# Editing a minibinder against a GyrI-like protein

The target is a GyrI-like small molecule binding domain-containing protein from Eubacteriales.

Target sequence: MIKNQENAIEEETIVIVLDPGKLENPDLDLRYDLPARIETATAGAVRNGGYDYIDPPPDQPGPLMGLFLRTGEPAAGLWPKVLELLRRERFWGNDLSQSAEIYISPGPRAELADCVRVYPV

Starting binder: MSREGYRRLRKEIYVIRHSLPEEMKSGSVFQYLNVVDIILEYLEGRGSEEMARELVEKFSEIFLEKIKEEAAQ

Folding the sequences together gives this model.
Amino acid sequence: MIKNQENAIEEETIVIVLDPGKLENPDLDLRYDLPARIETATAGAVRNGGYDYIDPPPDQPGPLMGLFLRTGEPAAGLWPKVLELLRRERFWGNDLSQSAEIYISPGPRAELADCVRVYPV
Amino acid sequence: MSREGYRRLRKEIYVIRHSLPEEMKSGSVFQYLNVVDIILEYLEGRGSEEMARELVEKFSEIFLEKIKEEAAQ
């Protein structure tokens, strides 16, 4: 069953937060290339849900880039796979695992404030 | 220009950036096209003027340092 009887559409959210100032090559096409690669690497289980720019916490320089991902499976079981991809591959020459943050939420389209950081711990 | 018009221009910028030779993709011209895209995102209706300005400033600082390094070579 691809998507049957779901009606409630309780897709969960994974957010990857990138700080352009911490990247060796802060190319904006990360907004597209990273979600696309994640979708392929997870066989469609984690899908592109769009991006937005995020104000950082008060003591950090901003803005940040939030890559919102959607999944019909528990995000808690999928975000480690996303992290492993960031460790294994380079995106525009960046090792994203060095500076990215990962957040999850049990609901769709959550703002970052509604998500819980799972990486780094 | 309409919101759709700005969106189409952003797609054209994306195509141009990806049609450049690989050796140019790390160059200052290629990178600075990201600043143009940020401006077009705002004109398309995304975010606030303040957010767009902050993004332009942040990316411009990063890319201008790269431009200065290239010019010094």

Both the structures and the effects of edits are inferred from computation, not measured.

## The aspartates and the proline-lined surface

Problem: Trial 1 applies R17Y+Q31I+N34I to the starting binder. Arg17, on helix 1, forms salt bridges with target Asp27 and Asp29. On helix 3, Gln31 hydrogen-bonds to target Asn25 and Asn34 touches target Leu28. How do less polar side chains fare?

Solution: Predicted binding is greatly reduced, and no reliable pose emerges. Losing the salt bridges is a plausible cause, though the isoleucines may contribute.

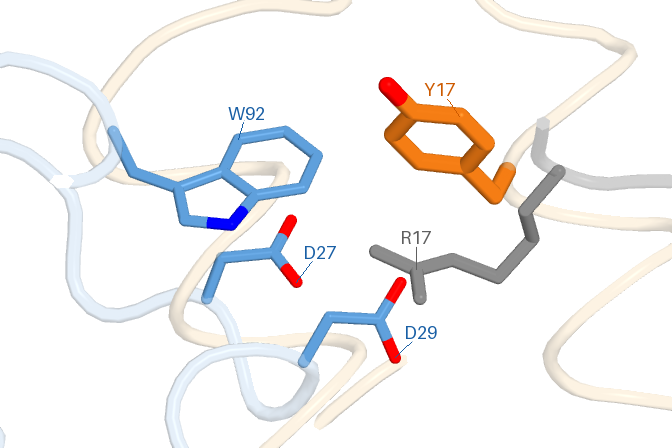
R17Y overlaid on the earlier pose near target Asp27, Asp29 and Trp92, with the old side chain gray, the new one orange and target residues blue. Dashes in these pictures mark polar contacts in a single prediction; the text follows the consensus of the predictions, so the two can differ.

Problem: Binder Phe59, on helix 4, rests against target Pro20, Pro26 and Leu28. What does enlarging its ring with F59W do?

Solution: The edit is predicted to be harmful, and the binder's placement becomes uncertain. Tryptophan may be too bulky among these particular neighbors.

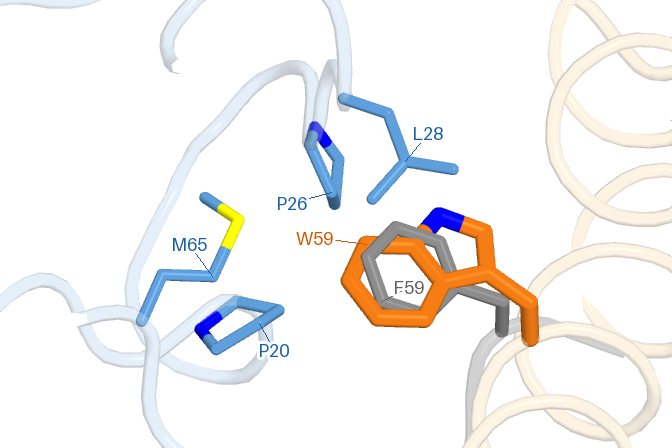
F59W beside target Pro20, Pro26, Leu28 and Met65.

Problem: Trial 3 tests I38V+R46V+F59W, adding two edits to that larger ring. Ile38, on helix 3, touches target Leu28. The binder's loop residue Arg46 lies against target Tyr51 and Tyr53, hydrogen-bonds to the former's backbone and pairs with target Asp52. What follows?

Solution: The calculation strongly disfavors the combination and finds no dependable pose. Valine cannot reproduce arginine's reach or polar bonds, which may add to the cost of the tryptophan.

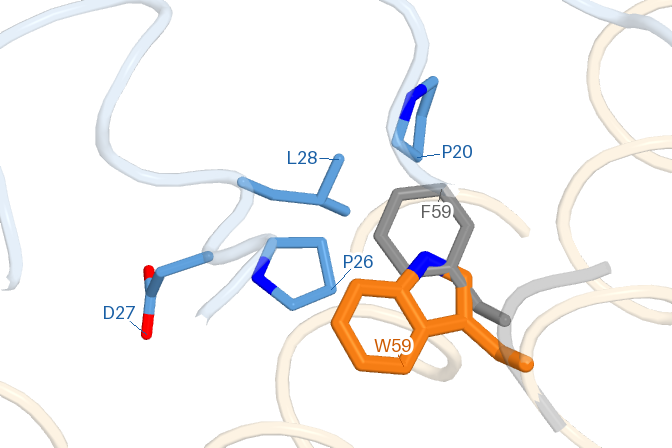
F59W overlaid on the earlier pose near target Pro20, Pro26 and Leu28.

Problem: R17A+E54I+L55E removes the arginine that pairs with target Asp27 and Asp29 and alters helix 4. There, Glu54 touches target Pro63 near the like charge of target Asp55, while Leu55 meets target Tyr53 and Pro63. How does this balance out?

Solution: The variant is far inferior by the score, with no settled pose. Any relief of repulsion is probably outweighed by the lost salt bridges or by placing a charge against nonpolar rings.

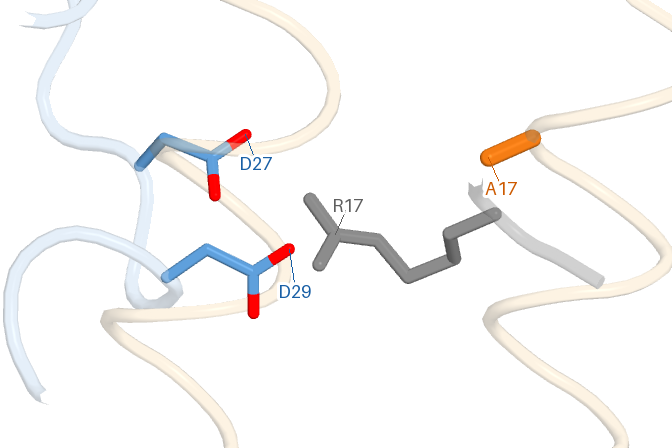
R17A overlaid on the earlier pose near target Asp27 and Asp29.

Problem: Trial 5 makes R17K+K58V+F59W. Binder Arg17 pairs with the target's aspartates, and Phe59 covers target Pro20, Pro26 and Leu28. Its neighbor Lys58 forms a salt bridge with target Asp19, touches target Pro20, Gly62 and Pro63, and hydrogen-bonds to that last residue's backbone. What is the effect?

Solution: Predicted binding is improved, and this variant becomes the current lead. Binder Lys17 keeps both salt bridges, while Val58 touches only target Gly62. Trp59 spreads over target Pro20, Leu28, Pro63, Leu64 and Met65 and takes over the backbone bond. Binder Tyr14 and His18 gain hydrogen bonds to target Asp33. Since F59W alone is disfavored, shrinking its neighbor may make room for it, but no single edit can be credited.

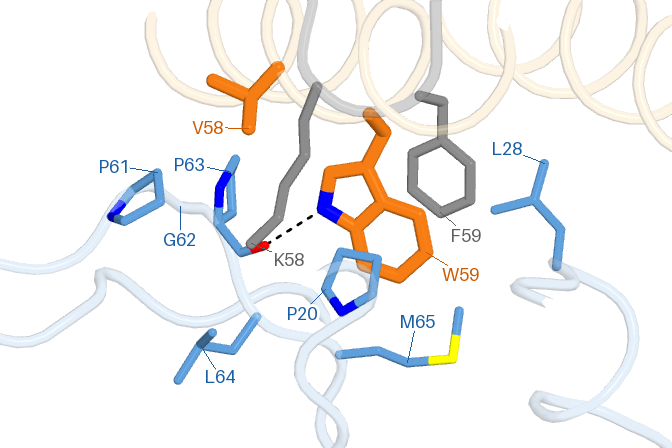
K58V+F59W among target Pro20, Leu28, Gly62, Pro63 and Met65.

## The interface core and its rim

Problem: Trial 6 applies F30M+E41F+K66R to the current lead. On helix 3, Phe30 touches target Asp27 and Trp92, while Glu41 pairs with target Arg31 and hydrogen-bonds to target Tyr51 and Tyr53. Lys66, on helix 4, touches target Pro26. How does the variant compare?

Solution: It is predicted to bind far more weakly and cannot be placed reliably. E41F is the likeliest cause, because phenylalanine supplies neither glutamate's charge nor its hydrogen bonds.

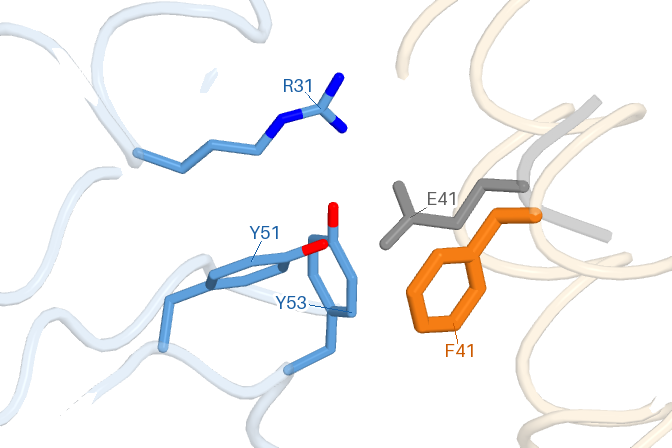
E41F overlaid on the earlier pose near target Arg31, Tyr51 and Tyr53.

Problem: Binder Tyr14, on helix 1, lies against target Asp29, Tyr32 and Asp33, hydrogen-bonding to the last. Ile62, on helix 4, touches target Pro20 and Pro26. What does Y14L+I62H do?

Solution: Predicted binding is sharply reduced, leaving the pose unresolved. Leucine lacks tyrosine's ring and hydroxyl, and histidine is more polar than isoleucine, so either edit could be responsible.

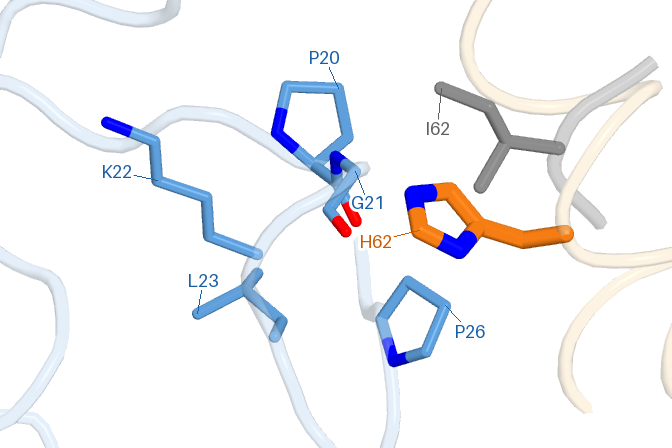
I62H overlaid on the earlier pose near target Pro20, Leu23 and Pro26.

Problem: Binder Ile38 sits against target Leu28. How does I38M, which keeps the position hydrophobic, fare?

Solution: The edit is predicted to be very harmful. Met38 still touches target Leu28, but the binder loses hydrogen bonds to target Asn25 and the backbone of target Pro26, while gaining one to the backbone of target Glu24. The stiffer, branched isoleucine may hold the binder in better register with this loop.

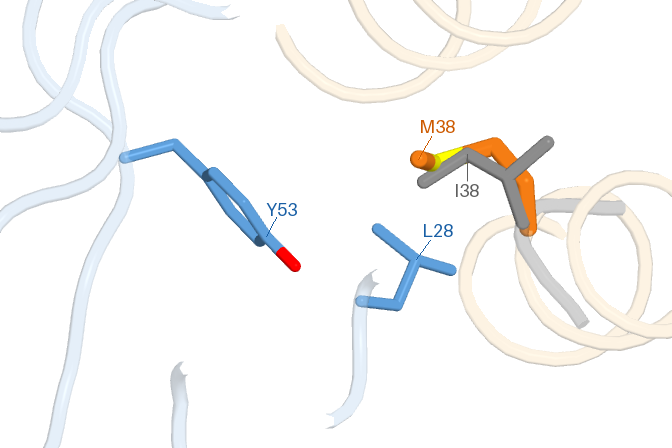
I38M beside target Leu28 and Tyr53.

Problem: Trial 9 redistributes bulk with F30G+L55W+W59L. Binder Phe30 touches target Asp27 and Trp92, Leu55 meets target Tyr53 and Pro63, and Trp59 covers the surface around target Pro20 and Pro63. What happens?

Solution: The calculation heavily disfavors this variant. Binder Gly30 makes no lasting contact, and Leu59 reaches only target Pro26 and Leu28, although Trp55 adds target Pro20, Leu28 and Met65. The relocated tryptophan may distort the fit, or glycine may loosen helix 3.

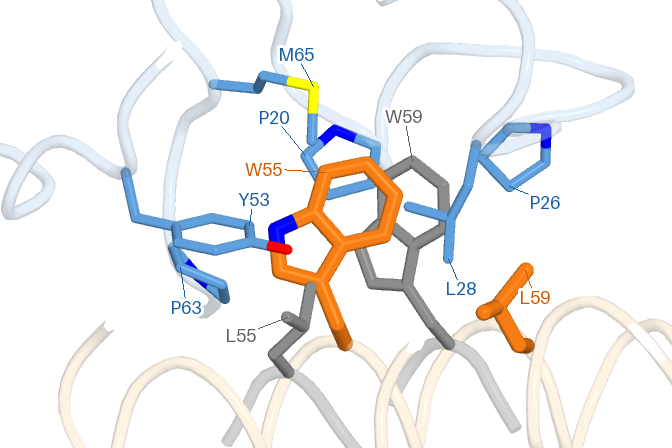
L55W+W59L near target Pro20, Leu28, Tyr53 and Pro63, with the old binder overlaid on the new pose.

Problem: Binder Phe63, on helix 4, touches target Pro26 and Leu28. Its neighbor Leu64 and helix 1's Val15 have no consistent target contact. What comes of V15R+F63A+L64E?

Solution: Much weaker binding is predicted, with no trustworthy pose. The new charges may disturb the binder's own fold, or alanine may leave a cavity where the ring sits.

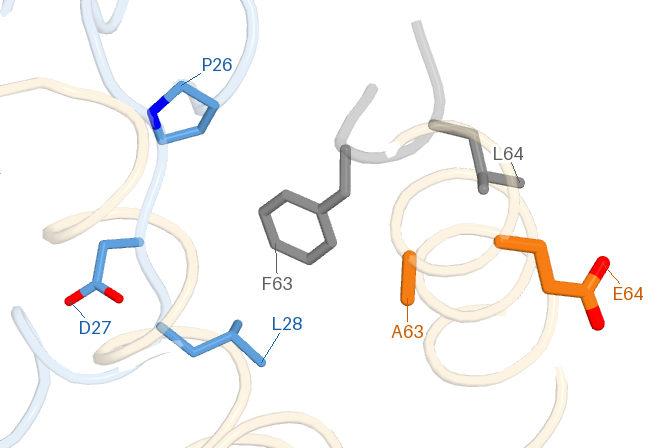
F63A+L64E overlaid on the earlier pose near target Pro26, Asp27 and Leu28.

Problem: F30A removes the helix 3 ring that rests on target Asp27 and Trp92, leaving a methyl group. Which way does the prediction move?

Solution: Predicted binding is greatly improved, and F30A joins the current lead. Ala30 only grazes target Asp27, while binder Lys17, His18 and Asn34 gain packing against target Asp27, Asp33 and Leu28, respectively. Hydrogen bonds to the backbone of target Pro26 are lost. Removing the ring probably lets nearby residues settle closer, and alanine, unlike glycine, supports a helix well.

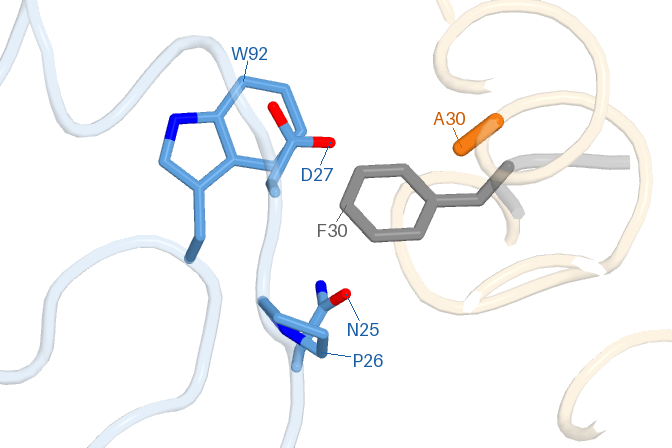
F30A beside target Asn25, Pro26, Asp27 and Trp92.

## Around target Arg31 and Tyr32

Problem: Trial 12 makes E41F alone. Binder Glu41 pairs with target Arg31 and hydrogen-bonds to target Tyr51 and Tyr53. How does an aromatic ring suit that site?

Solution: The variant is far inferior by the score and has no clear pose. Contact between rings apparently cannot replace the polar network around the carboxylate.

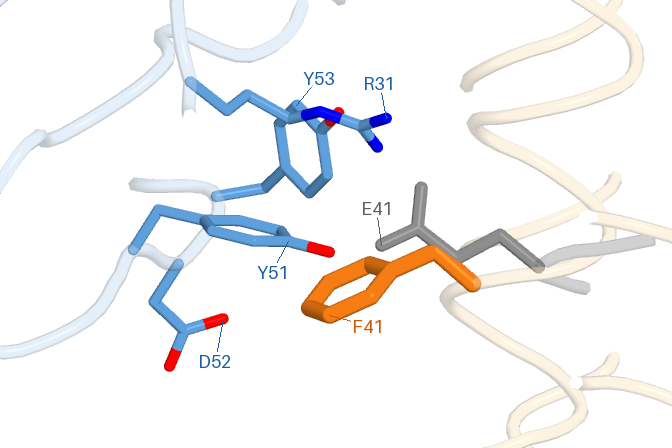
E41F beside target Arg31, Tyr51 and Tyr53.

Problem: Y14R+K17N shifts a positive charge along helix 1. Tyr14 touches target Asp29 and Tyr32 and bonds to target Asp33, while Lys17 bridges target Asp27 and Asp29 and touches target Trp92. What results?

Solution: The pair is predicted to be very harmful, and the docking is uncertain. The charge probably needs to sit at position 17, though losing the tyrosine could matter as much.

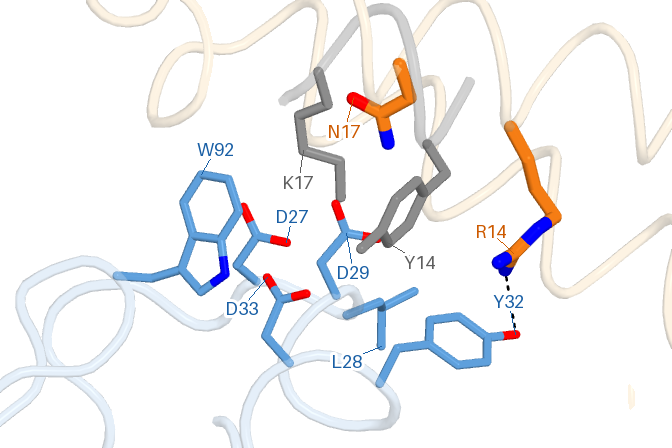
Y14R+K17N near target Asp27, Asp29, Tyr32 and Asp33.

Problem: Trial 14 makes Y14F+D37N+R46F. Binder Tyr14 hydrogen-bonds to target Asp33, and Arg46 to the backbone of target Tyr51. Asp37, on helix 3, touches target Leu28 and pairs with target Arg31, but lies near the like-charged target Asp29. How does it fare?

Solution: Predicted binding is much reduced, and no firm pose is found. Each edit removes a hydrogen-bonding group or a charge, and together these losses likely exceed any relief of repulsion.

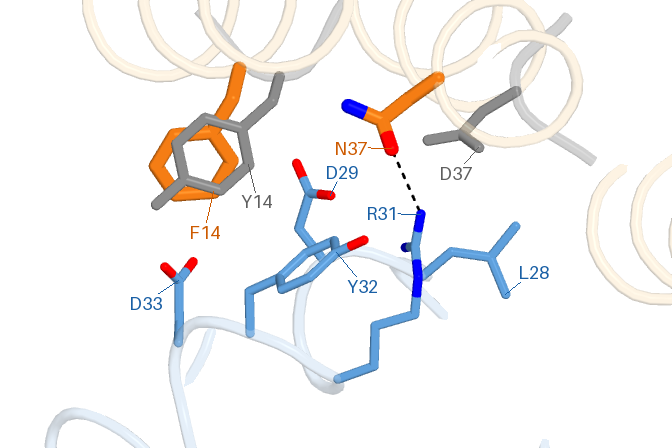
Y14F+D37N near target Asp29, Arg31, Tyr32 and Asp33.

## Target Leu28, the tyrosines and the periphery

Problem: W59Y+F63L shrinks two helix 4 residues. Both touch target Pro26 and Leu28, and Trp59 also reaches target Pro20 and Met65 and bonds to the backbone of target Pro63. What is the outcome?

Solution: The variant is predicted to bind more tightly and becomes the current lead. Binder Tyr59 retains target Pro20, Pro26 and Leu28 without the backbone bond, and Leu63 has no persistent target contact. Binder Gln31 trades its bond to target Asn25 for one to the backbone of target Pro26. Less bulk may ease the fit, but the contacts do not clearly explain the gain.

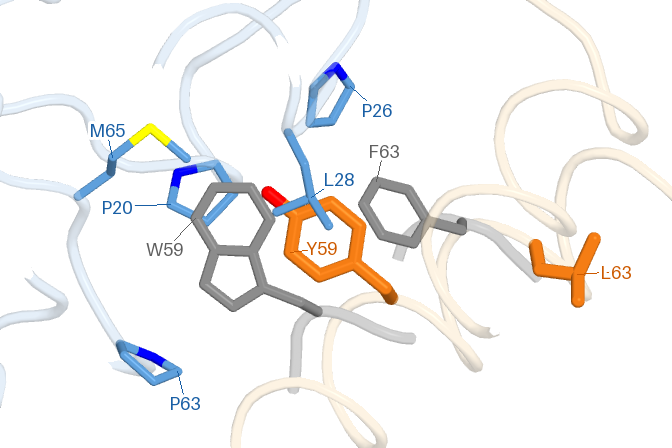
W59Y+F63L near target Pro20, Pro26, Leu28 and Pro63.

Problem: Binder Arg10, on helix 1, hydrogen-bonds to target Tyr32 but sits near the positive target Arg31. What does R10F do?

Solution: The calculation strongly disfavors it and yields no convincing pose. Arginine's hydrogen bond and polarity seem to be worth more than the repulsion costs.

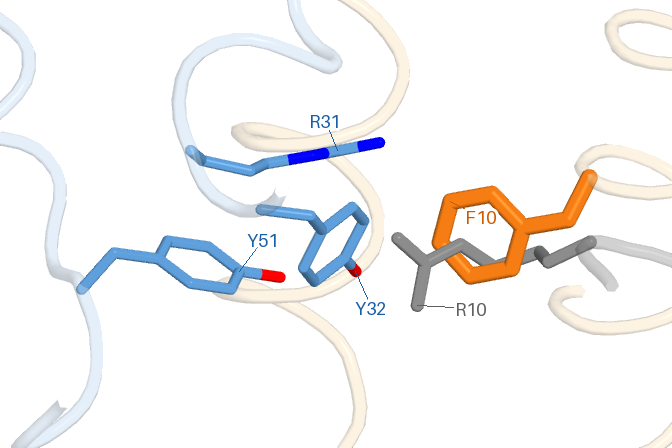
R10F overlaid on the earlier pose near target Arg31, Tyr32 and Tyr51.

Problem: E41I puts a branched hydrophobic residue where binder Glu41 engages target Arg31, Tyr51 and Tyr53. How does it compare with the current lead?

Solution: Far weaker binding is predicted, without a well-defined pose. Since isoleucine and phenylalanine are both disfavored here, the likely cause is the missing carboxylate.

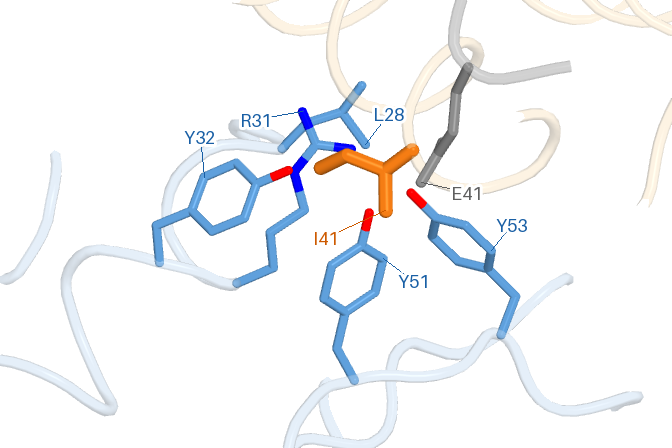
E41I overlaid on the earlier pose near target Arg31, Tyr51 and Tyr53.

Problem: Binder Asn34 hydrogen-bonds to target Asp27 and touches target Leu28, while Ile62 rests on target Pro26. What follows from N34T+I62K?

Solution: Predicted binding is greatly reduced. Both new residues keep their packing partners, but Thr34 makes no bond to target Asp27, and binder Gln31 loses its bond to target Pro26. Those losses, or lysine's charge beside a proline, may explain the drop.

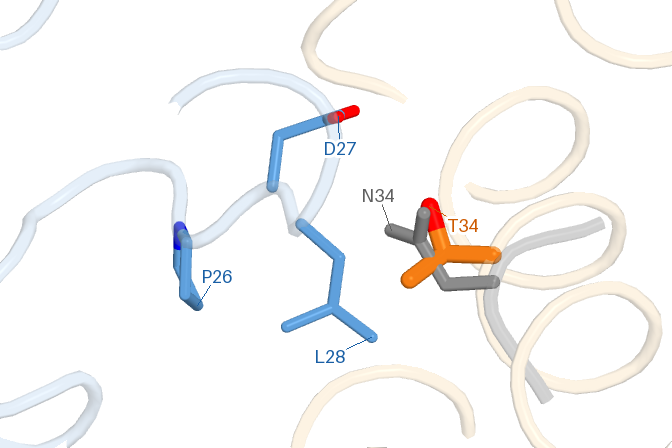
N34T beside target Pro26, Asp27 and Leu28.

Problem: Trial 19 makes L9R+K11R+I16A on helix 1, where none of the three old residues steadily contacts the target. What is the effect?

Solution: Predicted binding is essentially unchanged, and the edits are not carried forward. The new residues also stay clear of the target, which probably explains why they appear harmless.

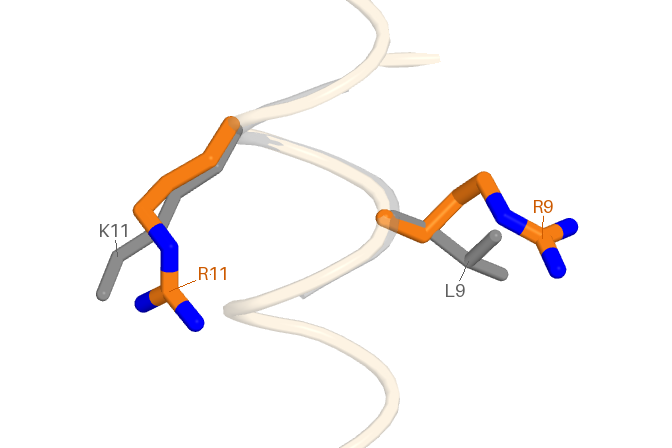
L9R+K11R, with no target residue near enough to be drawn.

## What the target wants from a binder

The best design overall comes from trial 15. It carries R17K+F30A+K58V+F59Y+F63L relative to the start, has a confidently modelled interface and is predicted to bind far more tightly.

Final binder: MSREGYRRLRKEIYVIKHSLPEEMKSGSVAQYLNVVDIILEYLEGRGSEEMARELVEVYSEILLEKIKEEAAQ

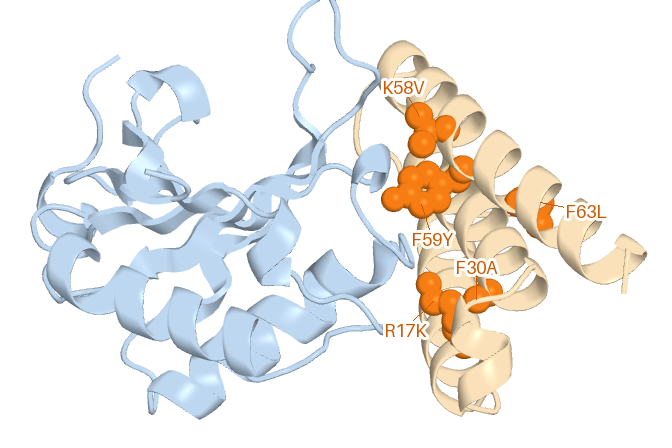
The final complex, with the target pale blue, the binder pale orange and side chains that differ from the start as orange spheres.

The predictions favor precisely placed charges: a lysine or arginine at binder position 17 facing target Asp27 and Asp29, and a glutamate at 41 joining target Arg31, Tyr51 and Tyr53. Single edits support keeping binder Glu41 and Arg10. The case for the charge at 17, and for binder Tyr14, Asn34, Asp37 and Arg46, rests on combined edits and is less certain.

Against target Leu28 and the nearby prolines, the predictions favor well-fitted nonpolar packing: binder Ile38, probably Leu55 and Ile62, and an aromatic ring at 59, best as tyrosine alongside Val58 and Leu63. At binder position 30, they strongly prefer alanine to phenylalanine.

They disfavor replacing the polar anchors with hydrophobic residues, putting methionine at 38, and enlarging the ring at 59 without other changes.